Engineer: The problem at this site is mixed charge. Acidic and basic side chains crowd together on the target's helices, with small alanines between them and a few exposed loops alongside. A binder has to pair with the charges it meets and still fit closely over the small residues. The target is an SgcJ/EcaC family oxidoreductase from Actinomadura, and the binder is an antibody Fv.

Target: MTDNETAVRDLFDQLCTAWADGDAEAFAALYADDATSISPMAFASGRDAVRDRMAGAFAGPFKGTRLHDEFHSVRFPSPTTALVTVRSVALRPGEEPASASGWLHATWVLGTDGDGWKVHAFHGCPEA

Starting heavy and light chains: VH: EVQLVESGGGLVQPKGSLKLSCAASGFFFDSAIMNWVRQAPGKGLEWVARIKPEAQDYVTYYADSVKDRFTISRDDSQSMLYLQMNNLKTEDTAMYYCVRGSYFYWGQGTSVTVSS VL: DIQMTQSPASLSASVGETVTITCRASGNIKRRVAWFQQKQGKSPQLLVYNANLLADGVPSRFSGSGSGTQYSLKINSLQPEDFGSYYCQHNYNGQLTFGGGTKLEIK

The predicted pose of the binder on its target:
Amino acid sequence: MTDNETAVRDLFDQLCTAWADGDAEAFAALYADDATSISPMAFASGRDAVRDRMAGAFAGPFKGTRLHDEFHSVRFPSPTTALVTVRSVALRPGEEPASASGWLHATWVLGTDGDGWKVHAFHGCPEA
Amino acid sequence: EVQLVESGGGLVQPKGSLKLSCAASGFFFDSAIMNWVRQAPGKGLEWVARIKPEAQDYVTYYADSVKDRFTISRDDSQSMLYLQMNNLKTEDTAMYYCVRGSYFYWGQGTSVTVSS
Amino acid sequence: DIQMTQSPASLSASVGETVTITCRASGNIKRRVAWFQQKQGKSPQLLVYNANLLADGVPSRFSGSGSGTQYSLKINSLQPEDFGSYYCQHNYNGQLTFGGGTKLEIK
Repeated sequence: MTDNETAVRDLFDQLCTAWADGDAEAFAALYADDATSISPMAFASGRDAVRDRMAGAFAGPFKGTRLHDEFHSVRFPSPTTALVTVRSVALRPGEEPASASGWLHATWVLGTDGDGWKVHAFHGCPEA
Repeated sequence: EVQLVESGGGLVQPKGSLKLSCAASGFFFDSAIMNWVRQAPGKGLEWVARIKPEAQDYVTYYADSVKDRFTISRDDSQSMLYLQMNNLKTEDTAMYYCVRGSYFYWGQGTSVTVSS
Repeated sequence: DIQMTQSPASLSASVGETVTITCRASGNIKRRVAWFQQKQGKSPQLLVYNANLLADGVPSRFSGSGSGTQYSLKINSLQPEDFGSYYCQHNYNGQLTFGGGTKLEIK
């Protein structure tokens, strides 16, 4: 696994950790200041909007959940850009992936300016 | 602009009590995780306590050094964070900082001196 | 609880030099590490978070690195305003634990 692939997977591990903690500020801190997040229910423009959206989600549908990601691909169109496709679901306490509902297919656009990788865009689509 | 303004520090005798306040503005306080961090004169930083928003049932965490003596609380309607300090000891002498999240925004601090 | 051991406790350097400050955690903290600068009489200011992400407005001469239990802050080409105290901190698993600090003084 390349150094860039390791750094990208570490970013996802940090996203999952912040999610499990219900820590919207830590979650959003992994996003670029001008990042966008698009899902079926909402559009968030900017890191502050991501933080506020996740705070609401952790108070509601994602309360007590842990994020489970299944990677489809990790690609590097340039040395500073990663495209990551995943299948993801928020698992309730004691829930297993095989019985979970609410899966998303998602594309994540990640970037680096040499000091670390951040999320620049998220786009999620419900699994039919 | 995010602002965090601490108050309520002062001189207090050992075994006394004091309540610190932090007035928050410039962000959605009621969705933020809030902390107190202290610094004794000439010493390093020490985390004191943390409180999660109502959405996480106001769950609190404390450093072992202050557990059962200090109580962190919040009033979301007034955007205020509090630290009730009971049974104070000389080693509690410090500058107390209000901190939003795990590390991003710090207030200017309020000074507490525990001395006879 | 996971402790942070920061070294060195003090460091003397000249303007223009490059310095490195290190922190060792007593267990894996999964890059949940921040670095702070504190100038005398002021509150701490965030420099680096999540091990290697620069906070907004921090000059690129600062950089963080590390994984697992070993983390570092590097300051290239020291400027006069860089002298002061530096702290590492982990926020892993609901804890907030600071290293003992490093006082960076002008030689």

Analyst: Residues are numbered sequentially along each chain. Both the structures and the changes in binding discussed here are computed; nothing has been measured. In the starting model, heavy R100 forms a salt bridge with target E25, and heavy D57 forms one with target K63. Light R32 pairs with target D21, and light D56 with target R47. Heavy F104 packs against target E25 and A29, while light Y49 and L53 cover ground near target K118.

Engineer: The first variant carries light N52A and light L53N, both in CDR-L2. N52 hydrogen-bonds through its side chain to the backbone of target D115 and packs there. L53 packs on target G116 and K118. What happens?

Analyst: Computed binding goes down, so the starting design remains the incumbent. The model gives no dependable placement for either new residue. One plausible reason is that polar N53 replaces a greasy side chain that was covering the loop, but the pair can't be separated.

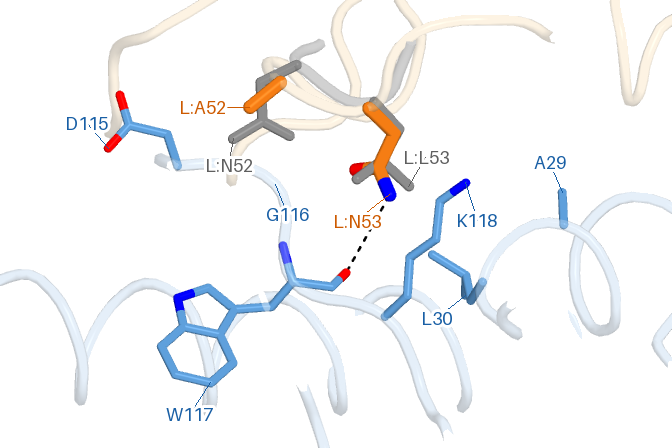
Light L53N and N52A near target D115, G116 and K118, with the old side chains gray, the new ones orange and the target blue. Each close-up shows one of several predicted models, with close polar atoms joined by dashes; the description keeps to bonds found in a majority of the models.

Engineer: Now heavy A55W in CDR-H2 with light N50D in CDR-L2. Heavy A55 packs on target A59, and light N50 on target Q14.

Analyst: This variant is computed to be strongly unfavorable, and the incumbent stays. Neither new contact can be read from the model. Tryptophan is far larger than alanine, so crowding against the helix at A59 is a reasonable inference, though N50D may share the blame.

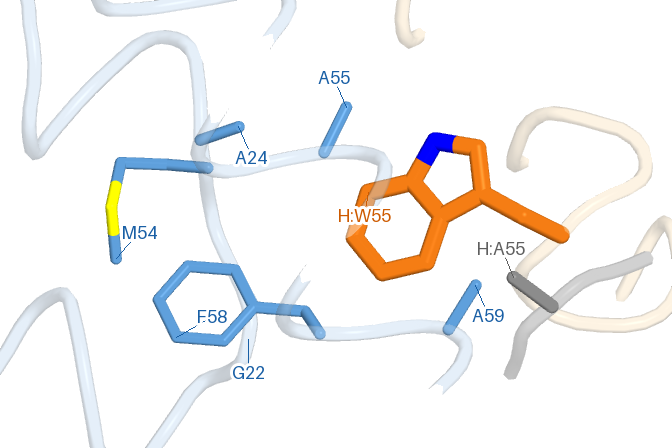
Heavy A55W near target A55, F58 and A59.

Engineer: What about heavy D57N with heavy Y105G? D57 holds the salt bridge to target K63, while Y105, in CDR-H3, only just reaches target E25.

Analyst: The pair is predicted to diminish binding by a large margin, and the incumbent is unchanged. No pose is reliable enough to show new contacts. Asparagine is similar in size to aspartate but has no charge, so losing the pairing with K63 probably matters.

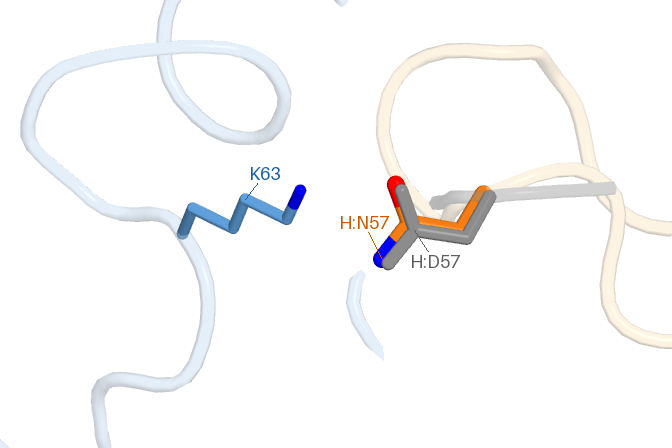
Heavy D57N, laid onto the earlier design's pose, near target K63.

Engineer: Position 57 comes up again, as heavy D57Y with light Y49F. The aspartate still pairs with target K63. Y49, a framework residue, packs on target A29 and uses its side chain to hydrogen-bond to A29's backbone and to K118.

Analyst: Computed binding goes down steeply, leaving the incumbent in place. Again the new contacts are unresolved. D57Y removes the negative charge facing K63, and Y49F removes a hydroxyl that could hydrogen-bond. Either loss could contribute.

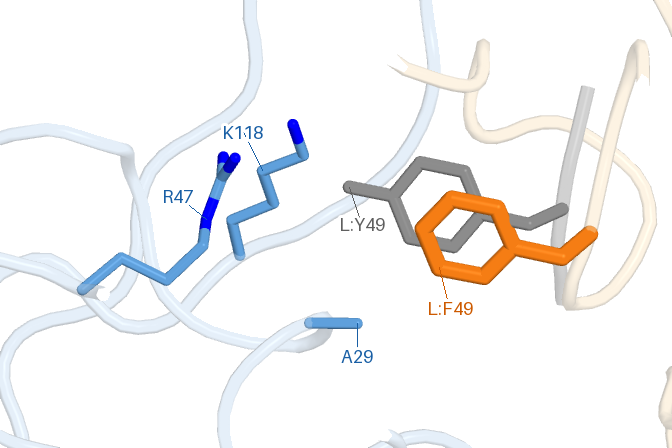
Light Y49F near target A29, R47 and K118.

Engineer: Next, heavy R100F and light L53E. R100 pairs with target E25 but also sits near the like charge of target R51. L53 is still packing on target G116 and K118.

Analyst: Binding is predicted to diminish greatly, so the incumbent holds. The modelled interface is too uncertain to list replacement contacts. Phenylalanine can't form the salt bridge to E25, which is a likely cost, but L53E changes at the same time.

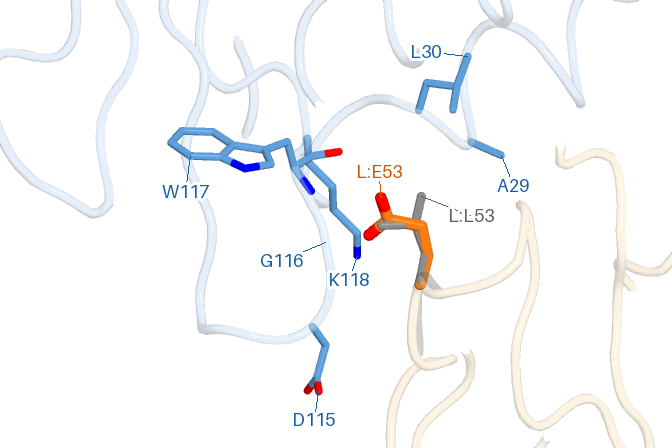
Light L53E, laid onto the earlier design's pose, near target D115, G116 and K118.

Engineer: Then heavy S31N and heavy A32Y, neighbors in CDR-H1. S31 packs on target A55, and A32 has no steady contact with the target.

Analyst: This variant is predicted to boost binding, and it becomes the incumbent. N31 still packs on target A55. Y32 now hydrogen-bonds to target R51 and D52 and packs on R51, while heavy F28 loses its contact with D52. Tyrosine offers both an aromatic ring and a hydroxyl where alanine offered little, which may explain the gain. The two replacements aren't tested apart.

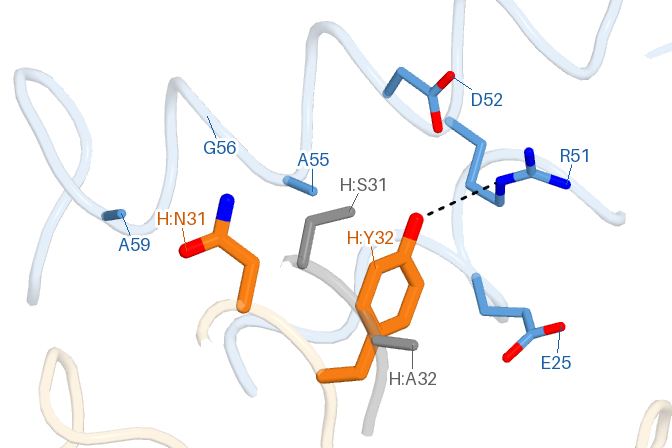
Heavy A32Y and S31N near target E25, R51, D52 and A55.

Engineer: With that as the incumbent, consider heavy R100Y and light R31Y. Heavy R100 pairs with target E25, and light R31, in CDR-L1, pairs with target D10.

Analyst: The computed result is heavily unfavorable, and the incumbent stays. The model doesn't place either tyrosine with confidence. Both replacements remove a positive charge that faced an acid, so lost charge pairing is the simplest inference.

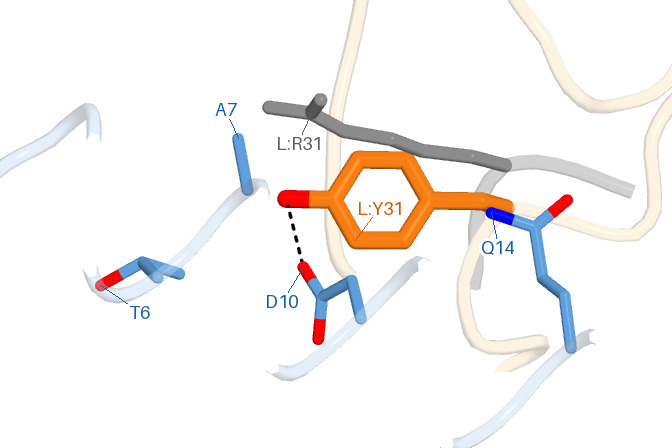
Light R31Y near target A7, D10 and Q14.

Engineer: What of light K30R with light N52A? K30, in CDR-L1, comes only marginally close to target D13 and Q14. N52 has its side-chain hydrogen bond to the backbone of target D115 and packs on that residue.

Analyst: Computed binding goes up by a large margin, making this the new incumbent. R30 forms salt bridges with target D10 and D13, and A52 keeps the packing on D115 without the hydrogen bond. Elsewhere, heavy R50 gains a salt bridge with target D21, heavy K52 packs on D21, and heavy Y32 trades its hydrogen bond to D52 for packing on E25. Better pairing with the acids probably helps, though no variant isolates K30R from N52A.

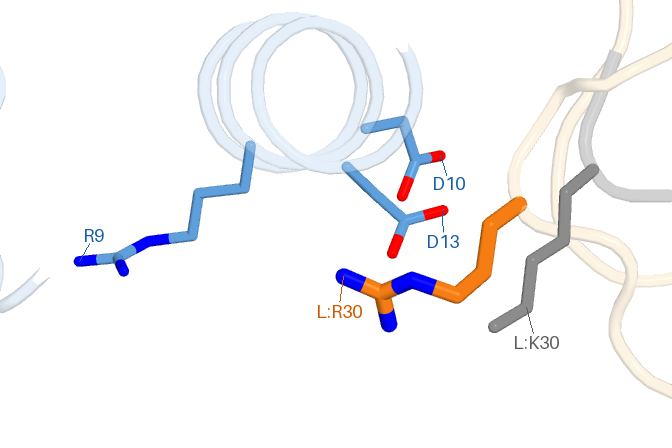
Light K30R near target R9, D10 and D13.

Engineer: Against this incumbent, how do light R31K and light L53W fare? R31 packs on target A7 and D10, hydrogen-bonds through its backbone to Q14, and uses its side chain to reach the backbone of D115. L53 covers target G116 and K118.

Analyst: They are predicted to diminish binding severely, and the incumbent is kept. W53 does find new partners, packing on target L30, W117 and K118 and hydrogen-bonding to the backbone of D115. K31, however, has no steady contact, and heavy K52 loses its packing and backbone hydrogen bond at D21. Lysine keeps the charge but not arginine's several contacts, a loss that may outweigh what tryptophan adds.

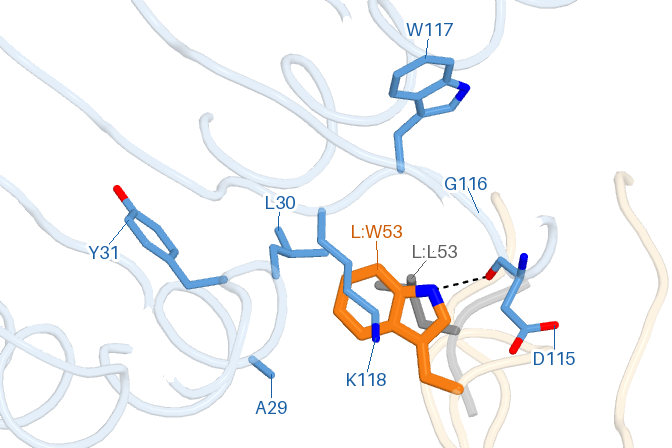
Light L53W near target L30, D115, W117 and K118.

Engineer: Now heavy R50I in CDR-H2 and light G94E in CDR-L3. R50 forms salt bridges with target D21 and D23, and G94 lies at the edge of contact with D21.

Analyst: This is computed to be very unfavorable, so the incumbent remains. No trustworthy new contacts emerge. Isoleucine gives up a positive charge between two acids, and glutamate adds a negative one near D21. Both changes plausibly hurt.

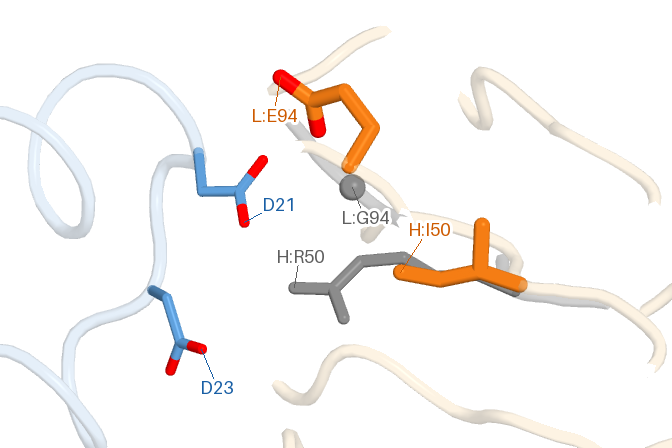
Heavy R50I and light G94E, laid onto the earlier design's pose, near target D21 and D23.

Engineer: Light R31F comes with light A52S. R31 has the same contacts with target A7, D10, Q14 and D115, and A52 packs on D115.

Analyst: A steep fall in computed binding follows, and the incumbent stands. The new side chains have no dependable pose. Phenylalanine can't replace arginine's charge or its polar side-chain contact with D115's backbone, which is the likelier cost, but A52S can't be cleared.

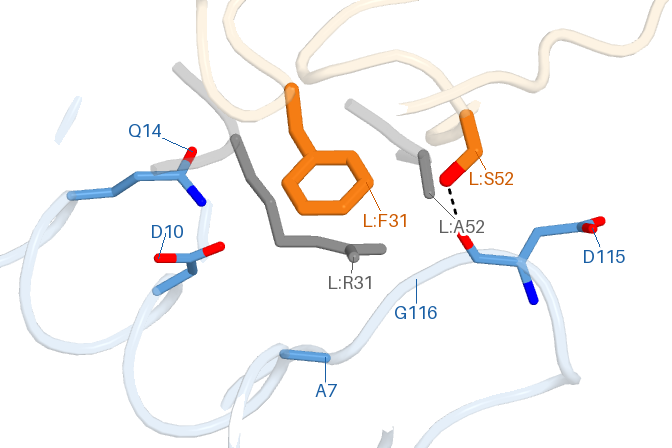
Light R31F and A52S near target A7, D10, Q14 and D115.

Engineer: Does heavy I33K with light Y49F behave differently? I33, in CDR-H1, packs on target D23. Y49 packs on target A29 and hydrogen-bonds to its backbone.

Analyst: Binding is predicted to diminish strongly, and the incumbent survives. K33 does form a salt bridge with D23, and F49 still packs on A29 without the hydrogen bond. Meanwhile heavy R50 loses its salt bridge with D21, and heavy K52 and Q56 lose hydrogen bonds to the backbones of D21 and F58. One new charge pair seems not to repay those losses.

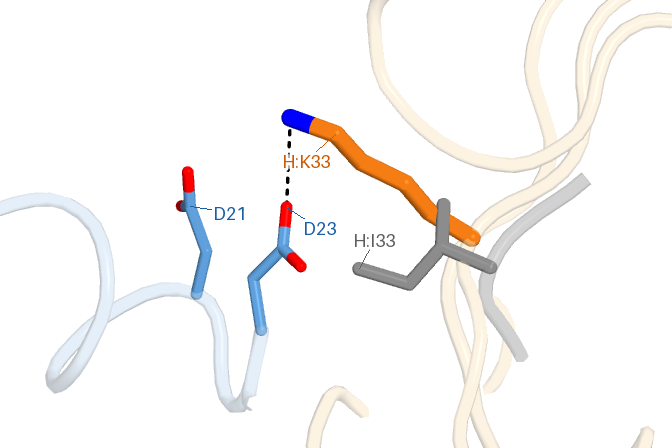
Heavy I33K near target D21 and D23.

Engineer: Next is heavy Y32K with heavy R50Y. Y32 packs on target E25, and R50 bridges target D21 and D23.

Analyst: Computed binding goes down sharply, with no change of incumbent. K32 still packs on E25, but Y50 has no steady partner. Heavy K52 also loses its hydrogen bond to the backbone of D21, and light R32 its salt bridge with D13. Losing R50's charge beside two acids is the clearest likely cause.

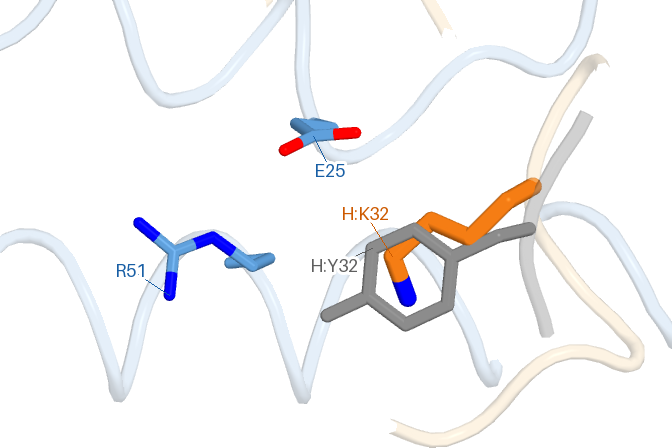
Heavy Y32K near target E25 and R51.

Engineer: And heavy Y105N with light L53Q? Y105 makes only slight contact with target E25, whereas L53 packs on target G116 and K118.

Analyst: The variant is computed to be markedly unfavorable, and the incumbent holds. Its new contacts can't be trusted. Polar glutamine is probably a poorer cover than leucine here, but Y105N may contribute as well.

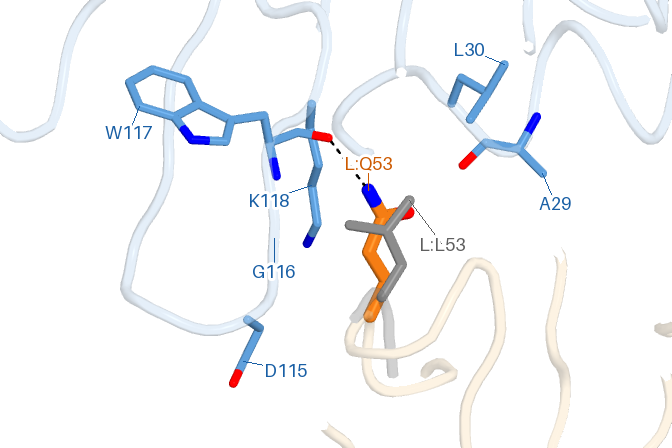
Light L53Q near target D115, G116, W117 and K118.

Engineer: Light R31S is paired with light G94N. R31 still makes its set of contacts with target A7, D10, Q14 and D115, and G94 only approaches D21.

Analyst: Computed binding goes down, less drastically than in many variants, and the incumbent is retained. S31 is left with faint contact to D10 and Q14, and N94 reaches D21 no better than glycine did. Heavy R50 also loses its salt bridge with D21. Serine is small and uncharged, so it probably can't do arginine's work.

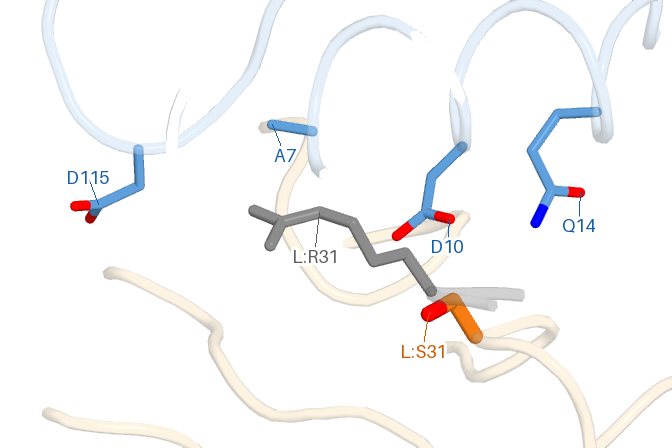
Light R31S near target A7, D10, Q14 and D115.

Engineer: Finally, heavy Q56Y with light A52R. Q56 packs on target G22 and hydrogen-bonds through its side chain to the backbone of F58. A52 packs on D115.

Analyst: The pair is predicted to diminish binding substantially, so the incumbent is unchanged. Neither residue is placed reliably. Arginine near D115 might look attractive by charge, but both new side chains are bulkier, and poor fit is a possible reason.

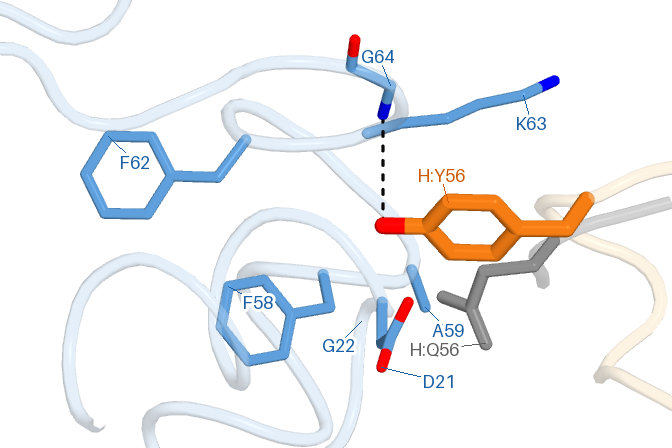
Heavy Q56Y near target G22, F58, A59 and K63.

Engineer: Which design stands at the end?

Analyst: The one carrying heavy S31N and A32Y with light K30R and N52A. Its computed binding is far better than the starting design's, and its modelled interface is moderately confident.

Final heavy and light chains: VH: EVQLVESGGGLVQPKGSLKLSCAASGFFFDNYIMNWVRQAPGKGLEWVARIKPEAQDYVTYYADSVKDRFTISRDDSQSMLYLQMNNLKTEDTAMYYCVRGSYFYWGQGTSVTVSS VL: DIQMTQSPASLSASVGETVTITCRASGNIRRRVAWFQQKQGKSPQLLVYNAALLADGVPSRFSGSGSGTQYSLKINSLQPEDFGSYYCQHNYNGQLTFGGGTKLEIK

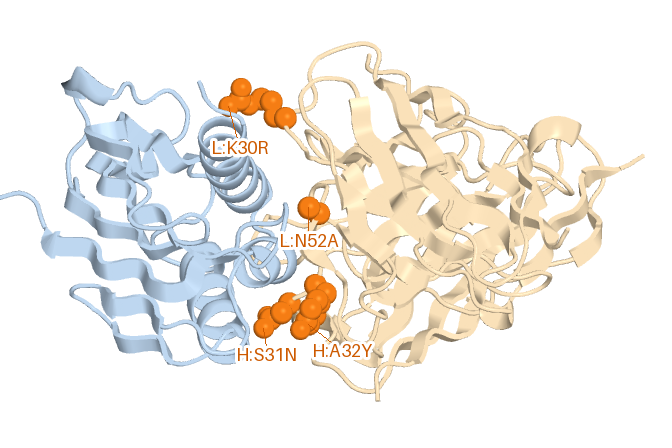
The whole final complex, with the target pale blue, the binder pale orange and the side chains that differ from the start shown as orange spheres.

Engineer: So what does this target want from a binder?

Analyst: The predictions favor positive side chains facing its acids. Light R30, R31 and R32 serve target D10, D13 and the residues around them, heavy R50 and K52 serve D21 and D23, and heavy R100 serves E25. At light 31, tyrosine, lysine, phenylalanine and serine all accompany losses, so charge alone doesn't seem to be enough there. The reverse pairing matters too: heavy D57 faces target K63, and both replacements tried there come with large losses.

Between the charges, the predictions favor a close fit. Light L53 is best left as leucine, since asparagine, glutamate, glutamine and tryptophan all appear in weaker variants. Light Y49 is best left as tyrosine, heavy Y32 is worth having beside E25, and small residues suit heavy 55 and light 52. What to avoid is removing a charge that already has a partner, adding an acid near D21, or putting bulk where alanine fits. Every variant changes two residues at once, so these are leanings about positions, not proof about any single replacement.